# Side Chains Against an Acetyltransferase Surface

A tryptophan gives this site its character: a broad aromatic side chain on a target helix, with greasy, acidic and basic residues around it. The target is a GNAT family N-acetyltransferase from Betaproteobacteria, and the binder is a 64-residue minibinder.

Target sequence: MNIRKALASDAQAIFDLRNRSIRCLCKGFYQDDLLFRWTEEVGPSSEFVEFVSHLMYVAESSDRVIGCGAVSLLDGKVDAVFVDPDHAGNGIGRKVMQLLEEIAVEGGSTKTLHLEATLNATPFYAKLGFSVDSASLYISPRGFSLECIKMSKNLHNR

Starting binder sequence: MSREEEIEELERRIREVKEEAKRIREDYRRNPDGDEEDFRRRERRASIEMIALLRALFFLYQGF

Backbone model:
Amino acid sequence: MNIRKALASDAQAIFDLRNRSIRCLCKGFYQDDLLFRWTEEVGPSSEFVEFVSHLMYVAESSDRVIGCGAVSLLDGKVDAVFVDPDHAGNGIGRKVMQLLEEIAVEGGSTKTLHLEATLNATPFYAKLGFSVDSASLYISPRGFSLECIKMSKNLHNR
Amino acid sequence: MSREEEIEELERRIREVKEEAKRIREDYRRNPDGDEEDFRRRERRASIEMIALLRALFFLYQGF
């Protein structure tokens, strides 16, 4: 398994991974109609491609994208962490998060990582040393909302 | 501010930052003996703002 900076050419694979991850791993924690609406777009927008190329890292195995994530060095915000459901439980999410943390530590300006977690992902982040800060609500411009959990981790403890 | 207004504002600001970056490069090309430190600072600032805007727009459309 190799973890590298994403390229714009990875955007379709990351988009597909996002949708598979949401539909498979969030099932049972959110209503099915809500997960469908969250994943109903056909392909990545130009803004999605730009986000990928500026901010994302991918985990790949046998030339296939099996995980991804983003971190901003401006404020330590982690976004867009997705793992291939066919590889769930193989430590891919942990390895992606380890790299994002290393990037933030080497960047030197951020002392805390923070994120919003889906309800199903809070135990995963807790095992990685994130603490629950508060409940939150993602409100989509497409007319739905998702409950999520704000979580954070102090980097200086490393 | 409505969700629609937030999106329009972000898209508008992204266009503005792209135009600003273009002007910064044009200014340097027209006066290459100018203040190189000022040019680098202006470019870095525009890049930082673009990243923040793309992240905000990503969250609005895609979530987390």

The tryptophan is W38. Near it on the target lie helix residues F48, F51 and L55, the acids E47 and E50, and strand residues D79 and Y138. Every effect reported here is read from a structure prediction model's interface score; the structures are computed too, and nothing has been measured.

Each variant is compared with the baseline, the best design so far. The baseline begins as the starting design, whose predicted pose is too uncertain to assign contacts.

## F to R at position 64

What happens when the phenylalanine in the binder's C-terminal loop becomes arginine? The old residue's contacts are unknown, but the replacement trades an aromatic ring for a long, charged chain.

Result: The variant is a poorer predicted binder, and the baseline stays. Its pose is also uncertain, so the loss of the aromatic ring is only a possible reason.

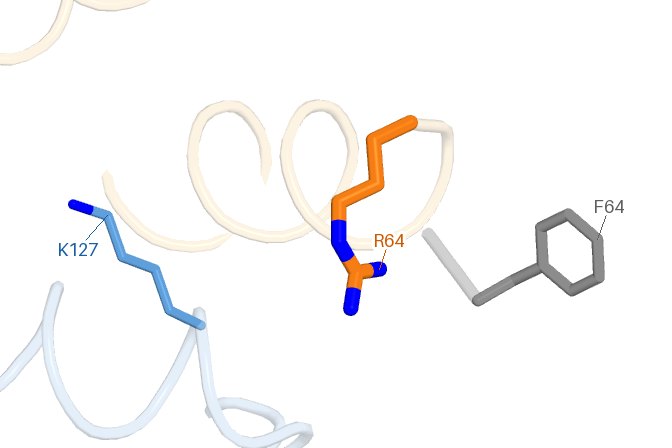
Close-up of F to R at position 64, with the old side chain in gray, the new one in orange and target residue K127 in blue. Only one of the repeated predictions is pictured each time, with dashes for its possible hydrogen bonds; the description keeps to bonds found in a majority of the models.

## R to Y at position 3

Does tyrosine suit position 3, near the start of the binder's first helix? The replacement removes a positive charge and adds an aromatic ring. What R3 touches is unknown.

Result: Predicted binding is unchanged, and the baseline keeps R3. With no reliable pose, the contacts offer no explanation.

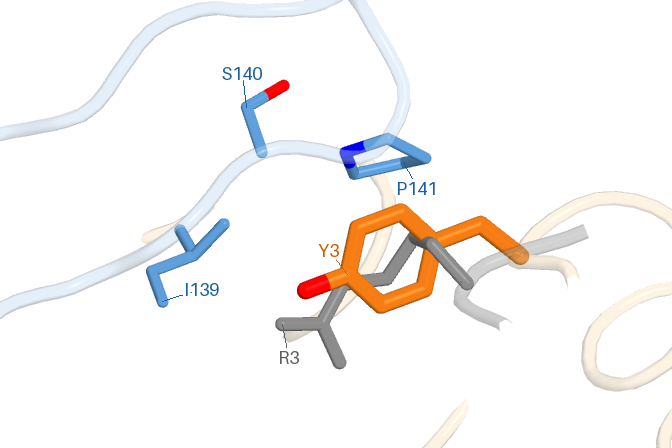
Close-up of R to Y at position 3, with target residues I139, S140 and P141.

## F to Y at position 58

What does one added hydroxyl do on the binder's second helix? F58 has no assignable contacts, and tyrosine keeps its ring.

Result: Predicted binding is improved, and Y58 joins the baseline. The pose is now clear enough to read: Y58 lies against F48, F51, D79 and A80 of the target. Tyrosine probably suits this mixed patch because it is both aromatic and polar.

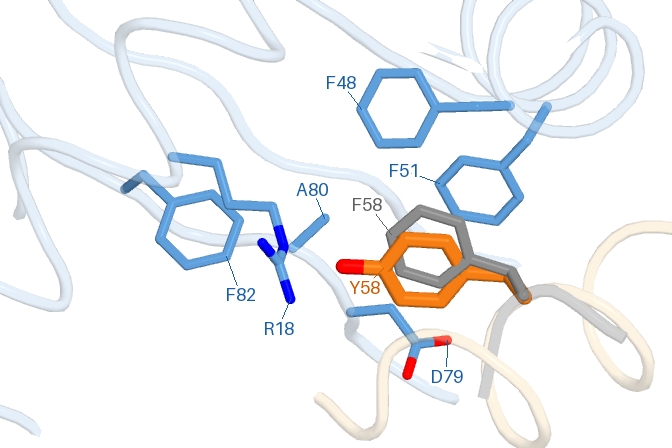
Close-up of F to Y at position 58, with target residues R18, F48, F51, D79, A80 and F82.

## I to H at position 51

Can histidine stand in for isoleucine in the second helix? In the baseline, I51 rests against the target's L55, one greasy side chain on another.

Result: The replacement is predicted to be highly damaging, and I51 stays. No dependable pose remains. A likely reason is that the more polar histidine is a poor partner for L55.

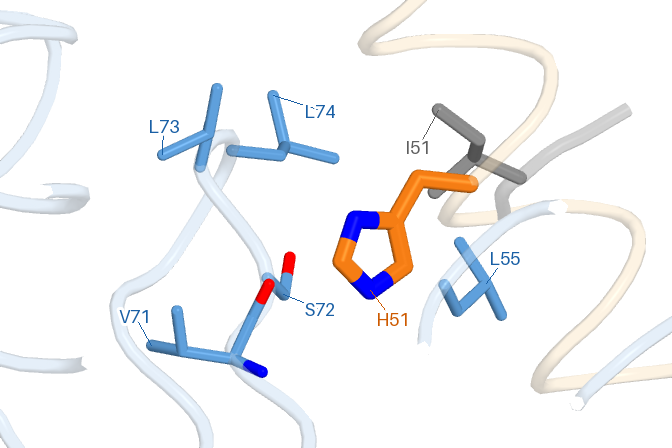
Close-up of I to H at position 51, with target residues L55, V71, S72, L73 and L74.

## A to V at position 46 and Q to P at position 62

How does the design take two replacements at once? A46, in the second helix, has no steady target contact. Q62, in the loop after it, hydrogen-bonds to R18 and E41, lies against F48, and makes a backbone hydrogen bond to W38.

Result: Predicted binding is reduced, and neither replacement is kept. The new pose is unreliable. Proline cannot offer a backbone N–H or Q62's side-chain hydrogen bonds, which may contribute, but the pair leaves the blame unassigned.

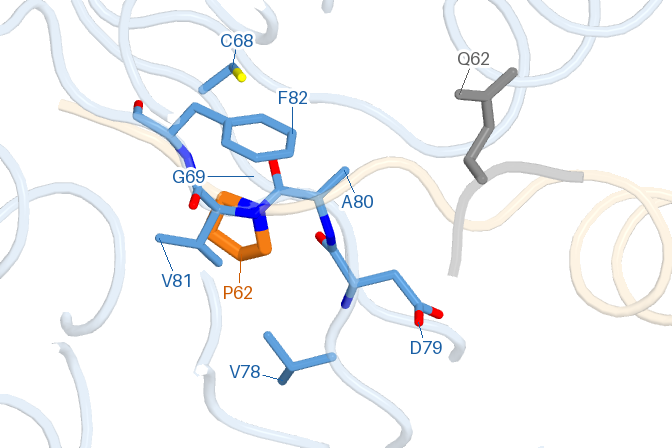
Close-up of Q to P at position 62, with target residues C68, G69, V78, D79, A80, V81 and F82.

## K to Q at position 18 and F to M at position 64

What if a charge and an aromatic ring go together? K18, on the first helix, forms a salt bridge with E50. F64 sits among W38, E116, T118, Y138, L146 and C148. Glutamine is neutral; methionine is greasy but not aromatic.

Result: The variant is a far poorer predicted binder, and the baseline is unchanged. Its contacts cannot be read with confidence. Losing the charge pair, the ring or both could be responsible.

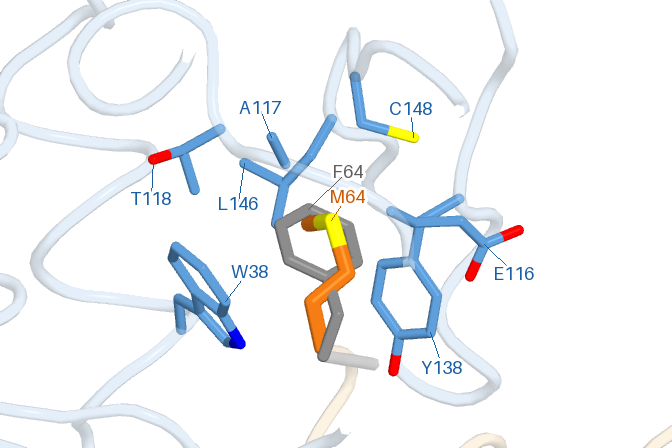
Close-up of F to M at position 64, with target residues W38, E116, A117, T118, Y138, L146 and C148.

## F to N at position 64

Here position 64 changes alone. Can a small, polar asparagine take over from F64 and its neighbors W38, E116, T118, Y138, L146 and C148?

Result: The replacement is predicted to impair binding severely, so F64 remains. The pose loses its certainty. Asparagine probably cannot replace the broad, greasy surface of the ring.

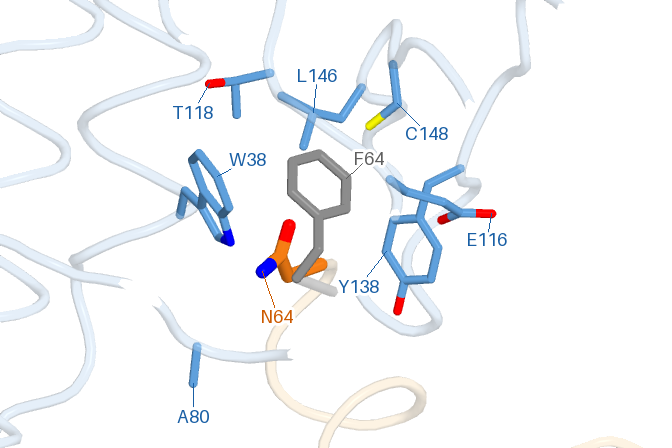
Close-up of F to N at position 64, with target residues W38, A80, E116, T118, Y138, L146 and C148.

## Y to V at position 58

Is a greasy side chain enough at position 58? Y58 touches F48, F51, D79 and A80, while valine is smaller and has neither ring nor hydroxyl.

Result: Predicted binding is greatly reduced, and Y58 stays in the baseline. No trustworthy contacts replace the old ones. The likely cause is the loss of the aromatic side chain.

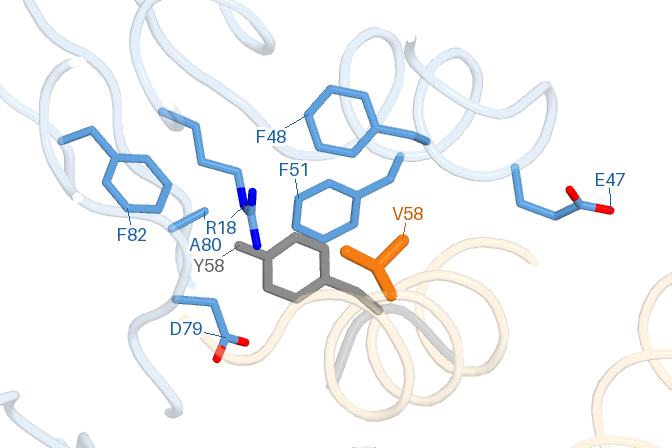
Close-up of Y to V at position 58, with target residues R18, E47, F48, F51, D79, A80 and F82.

## I to V at position 51

Does one carbon matter at position 51? I51 meets L55, and valine is a slightly shorter side chain of the same greasy kind.

Result: Predicted binding is unchanged, and the baseline keeps isoleucine. V51 also rests against L55, so the similar chemistry probably explains the tolerance.

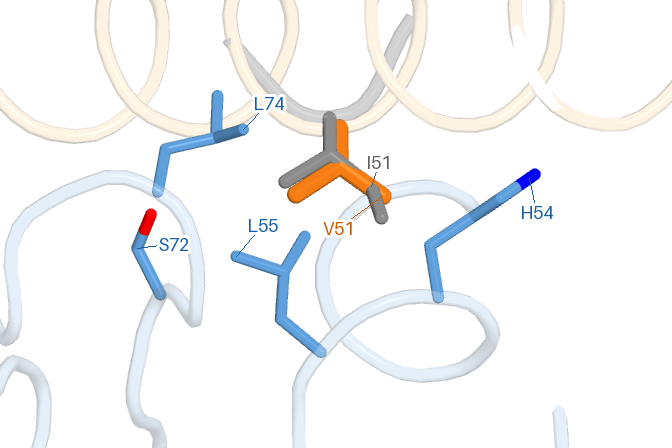
Close-up of I to V at position 51, with target residues H54, L55, S72 and L74.

## K to L at position 18 and L to I at position 60

What follows when K18 becomes greasy and L60 changes shape? K18 pairs with E50 through a salt bridge. L60, late in the second helix, makes a backbone hydrogen bond to Y138.

Result: The variant is a poorer predicted binder and is set aside. Its pose is unclear. Leucine cannot form the salt bridge, a plausible cost, but the effect of L60I is not separated from it.

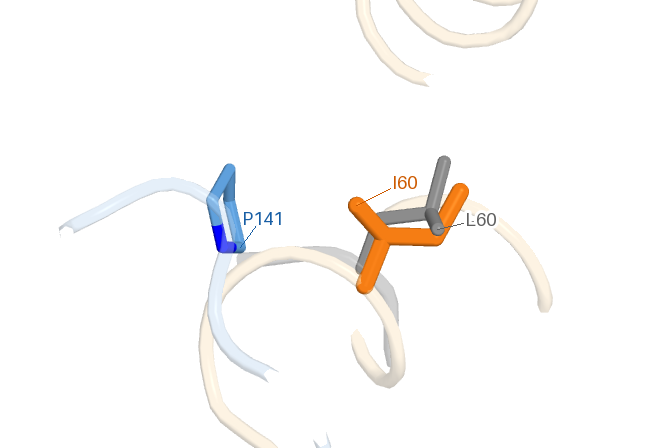
Close-up of L to I at position 60, with target residue P141.

## E to N at position 11

Would a neutral residue be better at position 11? E11, on the first helix, places its negative charge near that of the target's E47. Asparagine removes the charge and is shorter.

Result: Predicted binding is reduced, so E11 stays. N11 makes only slight contact with E47, while Q62 gains a backbone hydrogen bond to R18. Easing a repulsion should help, so the contacts do not explain this result.

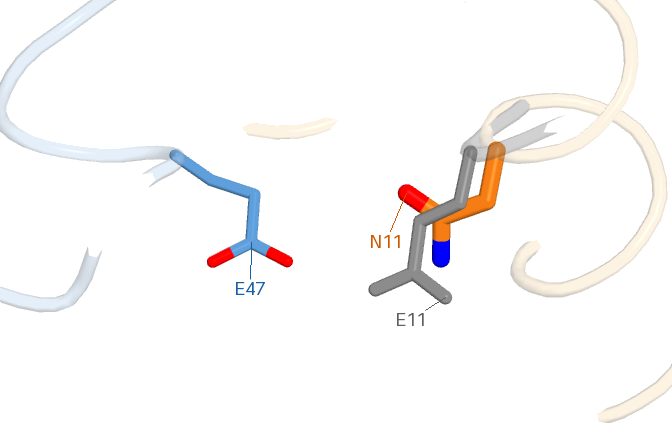
Close-up of E to N at position 11, with target residue E47.

## Y to A at position 58

How much of the Y58 side chain is needed? Alanine removes nearly all of what meets F48, F51, D79 and A80.

Result: The replacement is predicted to be severely damaging, and the baseline keeps tyrosine. The pose is no longer dependable. Alanine is probably too small to cover the patch.

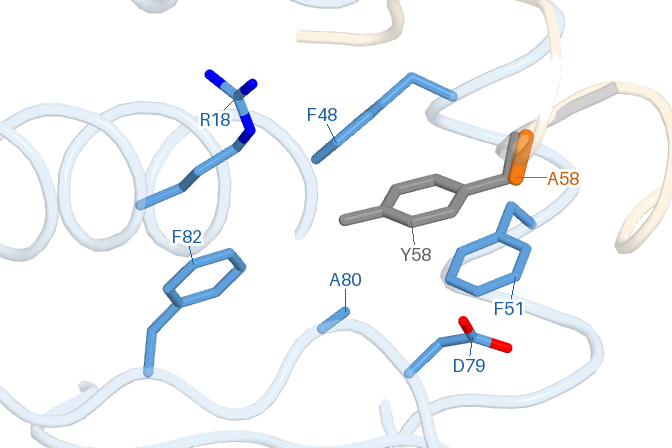
Close-up of Y to A at position 58, with target residues R18, F48, F51, D79, A80 and F82.

## I to L at position 51

Does a differently branched chain of equal size suit position 51? I51 lies against L55, and leucine is just as greasy.

Result: The replacement is predicted to be tolerated, with no clear gain, and I51 is retained. L51 reaches both H54 and L55. Elsewhere, Y61 now meets E47, and Q62 bonds to E47 and, through its backbone, to R18. In exchange, M50 loses H54, Y58 loses D79 and Q62 loses E41. These changes may roughly offset one another.

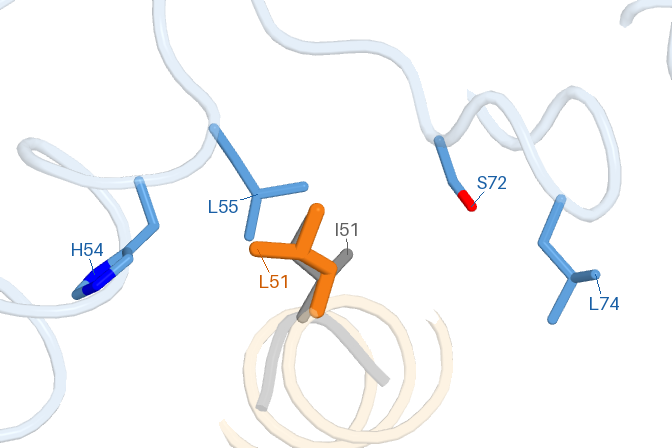
Close-up of I to L at position 51, with target residues H54, L55, S72 and L74.

## D to E at position 38 and Y to F at position 58

What if Y58 keeps its ring but loses its hydroxyl, while D38 grows by one carbon? D38, in the second helix, has no steady target contact; Y58 touches F48, F51, D79 and A80.

Result: The variant is a poorer predicted binder, and both old residues stay. Its pose is uncertain. The missing hydroxyl may matter, though D38E could also contribute.

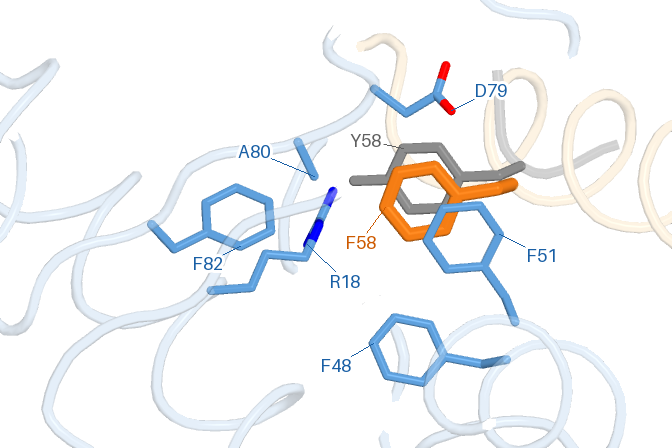
Close-up of Y to F at position 58, with target residues R18, F48, F51, D79, A80 and F82.

## R to Y at position 55

Can an aromatic ring replace the charge at position 55? R55, on the second helix, forms a salt bridge with D75 and lies along K77.

Result: Predicted binding is greatly reduced, and arginine stays. No reliable contacts can be assigned to Y55. The likely reason is that neutral tyrosine cannot pair with D75 as a positive charge does.

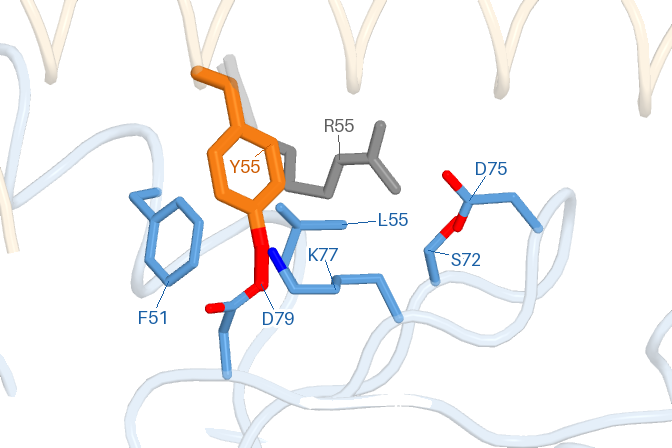
Close-up of R to Y at position 55, with target residues F51, L55, S72, D75, K77 and D79.

## R to Q at position 3

What does a shorter, neutral, polar side chain do at position 3? R3 rests against P141.

Result: Predicted binding is improved, and Q3 enters the baseline. It keeps the P141 contact, and its side chain adds a hydrogen bond to the backbone of I139, a probable source of the gain.

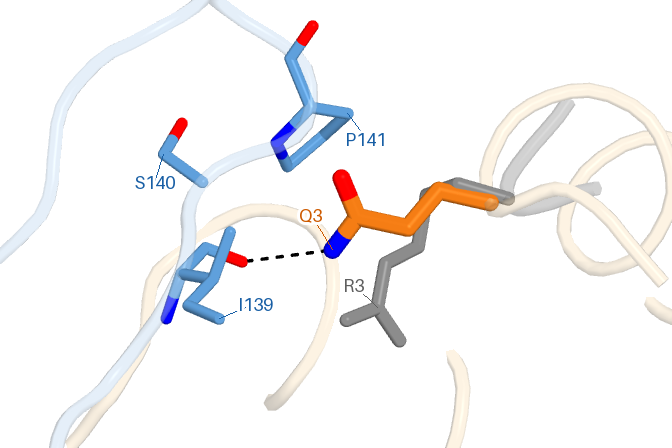
Close-up of R to Q at position 3, with target residues I139, S140 and P141.

## Y to Q at position 61

Is the ring needed at position 61, near the end of the second helix? Y61 touches P141 and makes a backbone hydrogen bond to Y138.

Result: The variant is a better predicted binder, and Q61 is carried forward. The backbone bond remains while the P141 contact disappears. Nothing gained in the contacts explains the improvement.

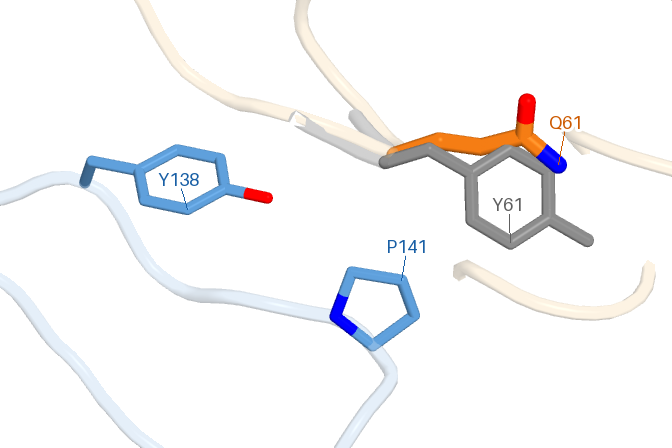
Close-up of Y to Q at position 61, with target residues Y138 and P141.

## E to Q at position 11 and Q to L at position 62

How do a lost charge and a new greasy side chain work together? E11 lies against E47, with like charges close. Q62 hydrogen-bonds to R18 and E41, and its backbone bonds to W38.

Result: The pair is predicted to be advantageous, and both replacements join the baseline. Q11 only grazes E47. L62 lies against R18 and F48, with backbone hydrogen bonds to R18 and W38, and L54 gains contact with E47. Less repulsion and more greasy contact may both help, but their shares are unknown.

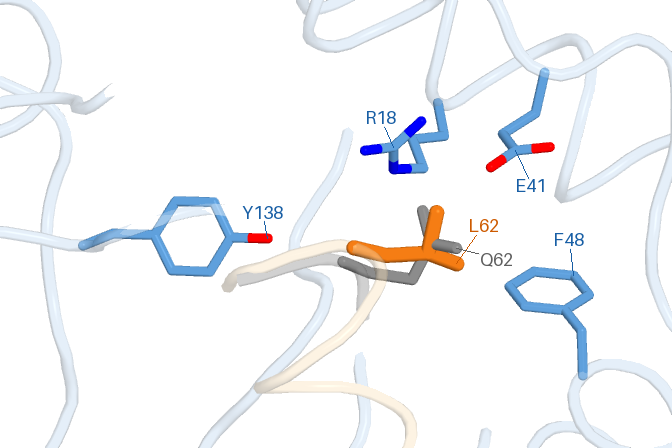
Close-up of Q to L at position 62, with target residues R18, E41, F48 and Y138.

## F to L at position 59 and F to V at position 64

Can smaller greasy residues replace two rings? F59, on the second helix, meets Y138. F64 meets W38, E116, T118, Y138 and C148.

Result: The variant is a far poorer predicted binder, and both phenylalanines stay. Its pose is unreliable. Lost aromatic surface is the likely cause, though the two positions cannot be separated here.

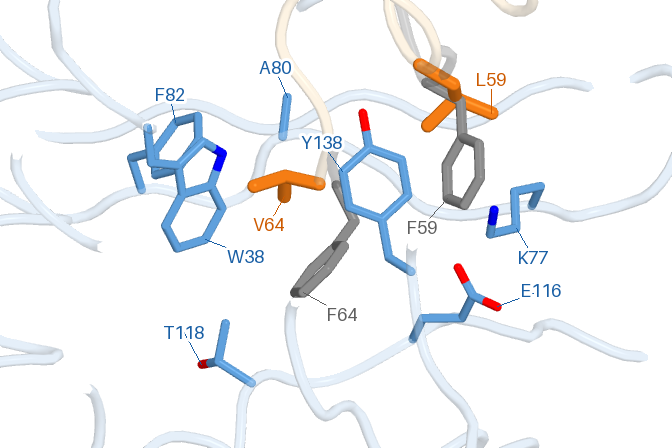
Close-up of F to V at position 64 and F to L at position 59, with target residues W38, K77, A80, F82, E116, T118 and Y138.

## The final design

The overall best is the last baseline, carrying Q3, Q11, Y58, Q61 and L62. It is a far better predicted binder than the starting design, and its predicted interface is confident.

Final binder sequence: MSQEEEIEELQRRIREVKEEAKRIREDYRRNPDGDEEDFRRRERRASIEMIALLRALYFLQLGF

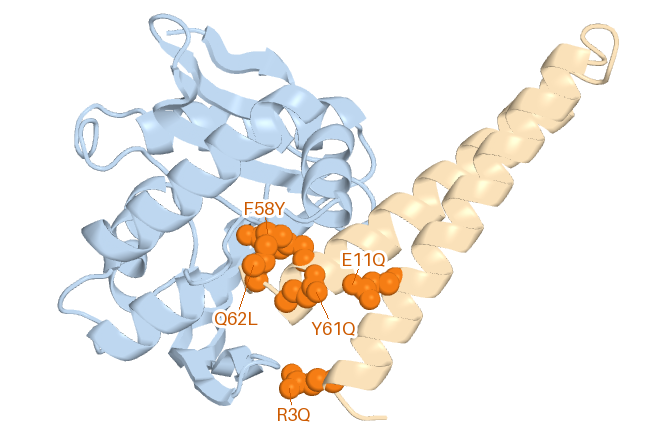
The whole final complex, with the target in pale blue, the binder in pale orange, and side chains that differ from the start as orange spheres.

## What this target wants from a binder

The predictions favor a second helix and C-terminal loop that carry most of the interface. Position 58 wants tyrosine, against F48, F51 and A80: valine and alanine are strongly disfavored, and phenylalanine also fares worse, though one of its two comparisons includes D38E. Position 64 wants phenylalanine, beside W38 and Y138; asparagine alone is enough to cause a large predicted loss.

Position 51 accepts isoleucine, valine or leucine near L55, but not histidine. Position 55 favors arginine, which pairs with D75. Keeping K18 opposite E50 looks sensible, though both variants that remove it also change another residue.

At the edges, glutamine is favored at positions 3 and 61, the latter without a clear reason. L62 together with Q11 is favored, but neither is tested alone, and N11 is predicted to do worse than E11. The main things to avoid are shrinking the aromatic side chains, placing histidine against L55, and giving up the positive charge that faces D75.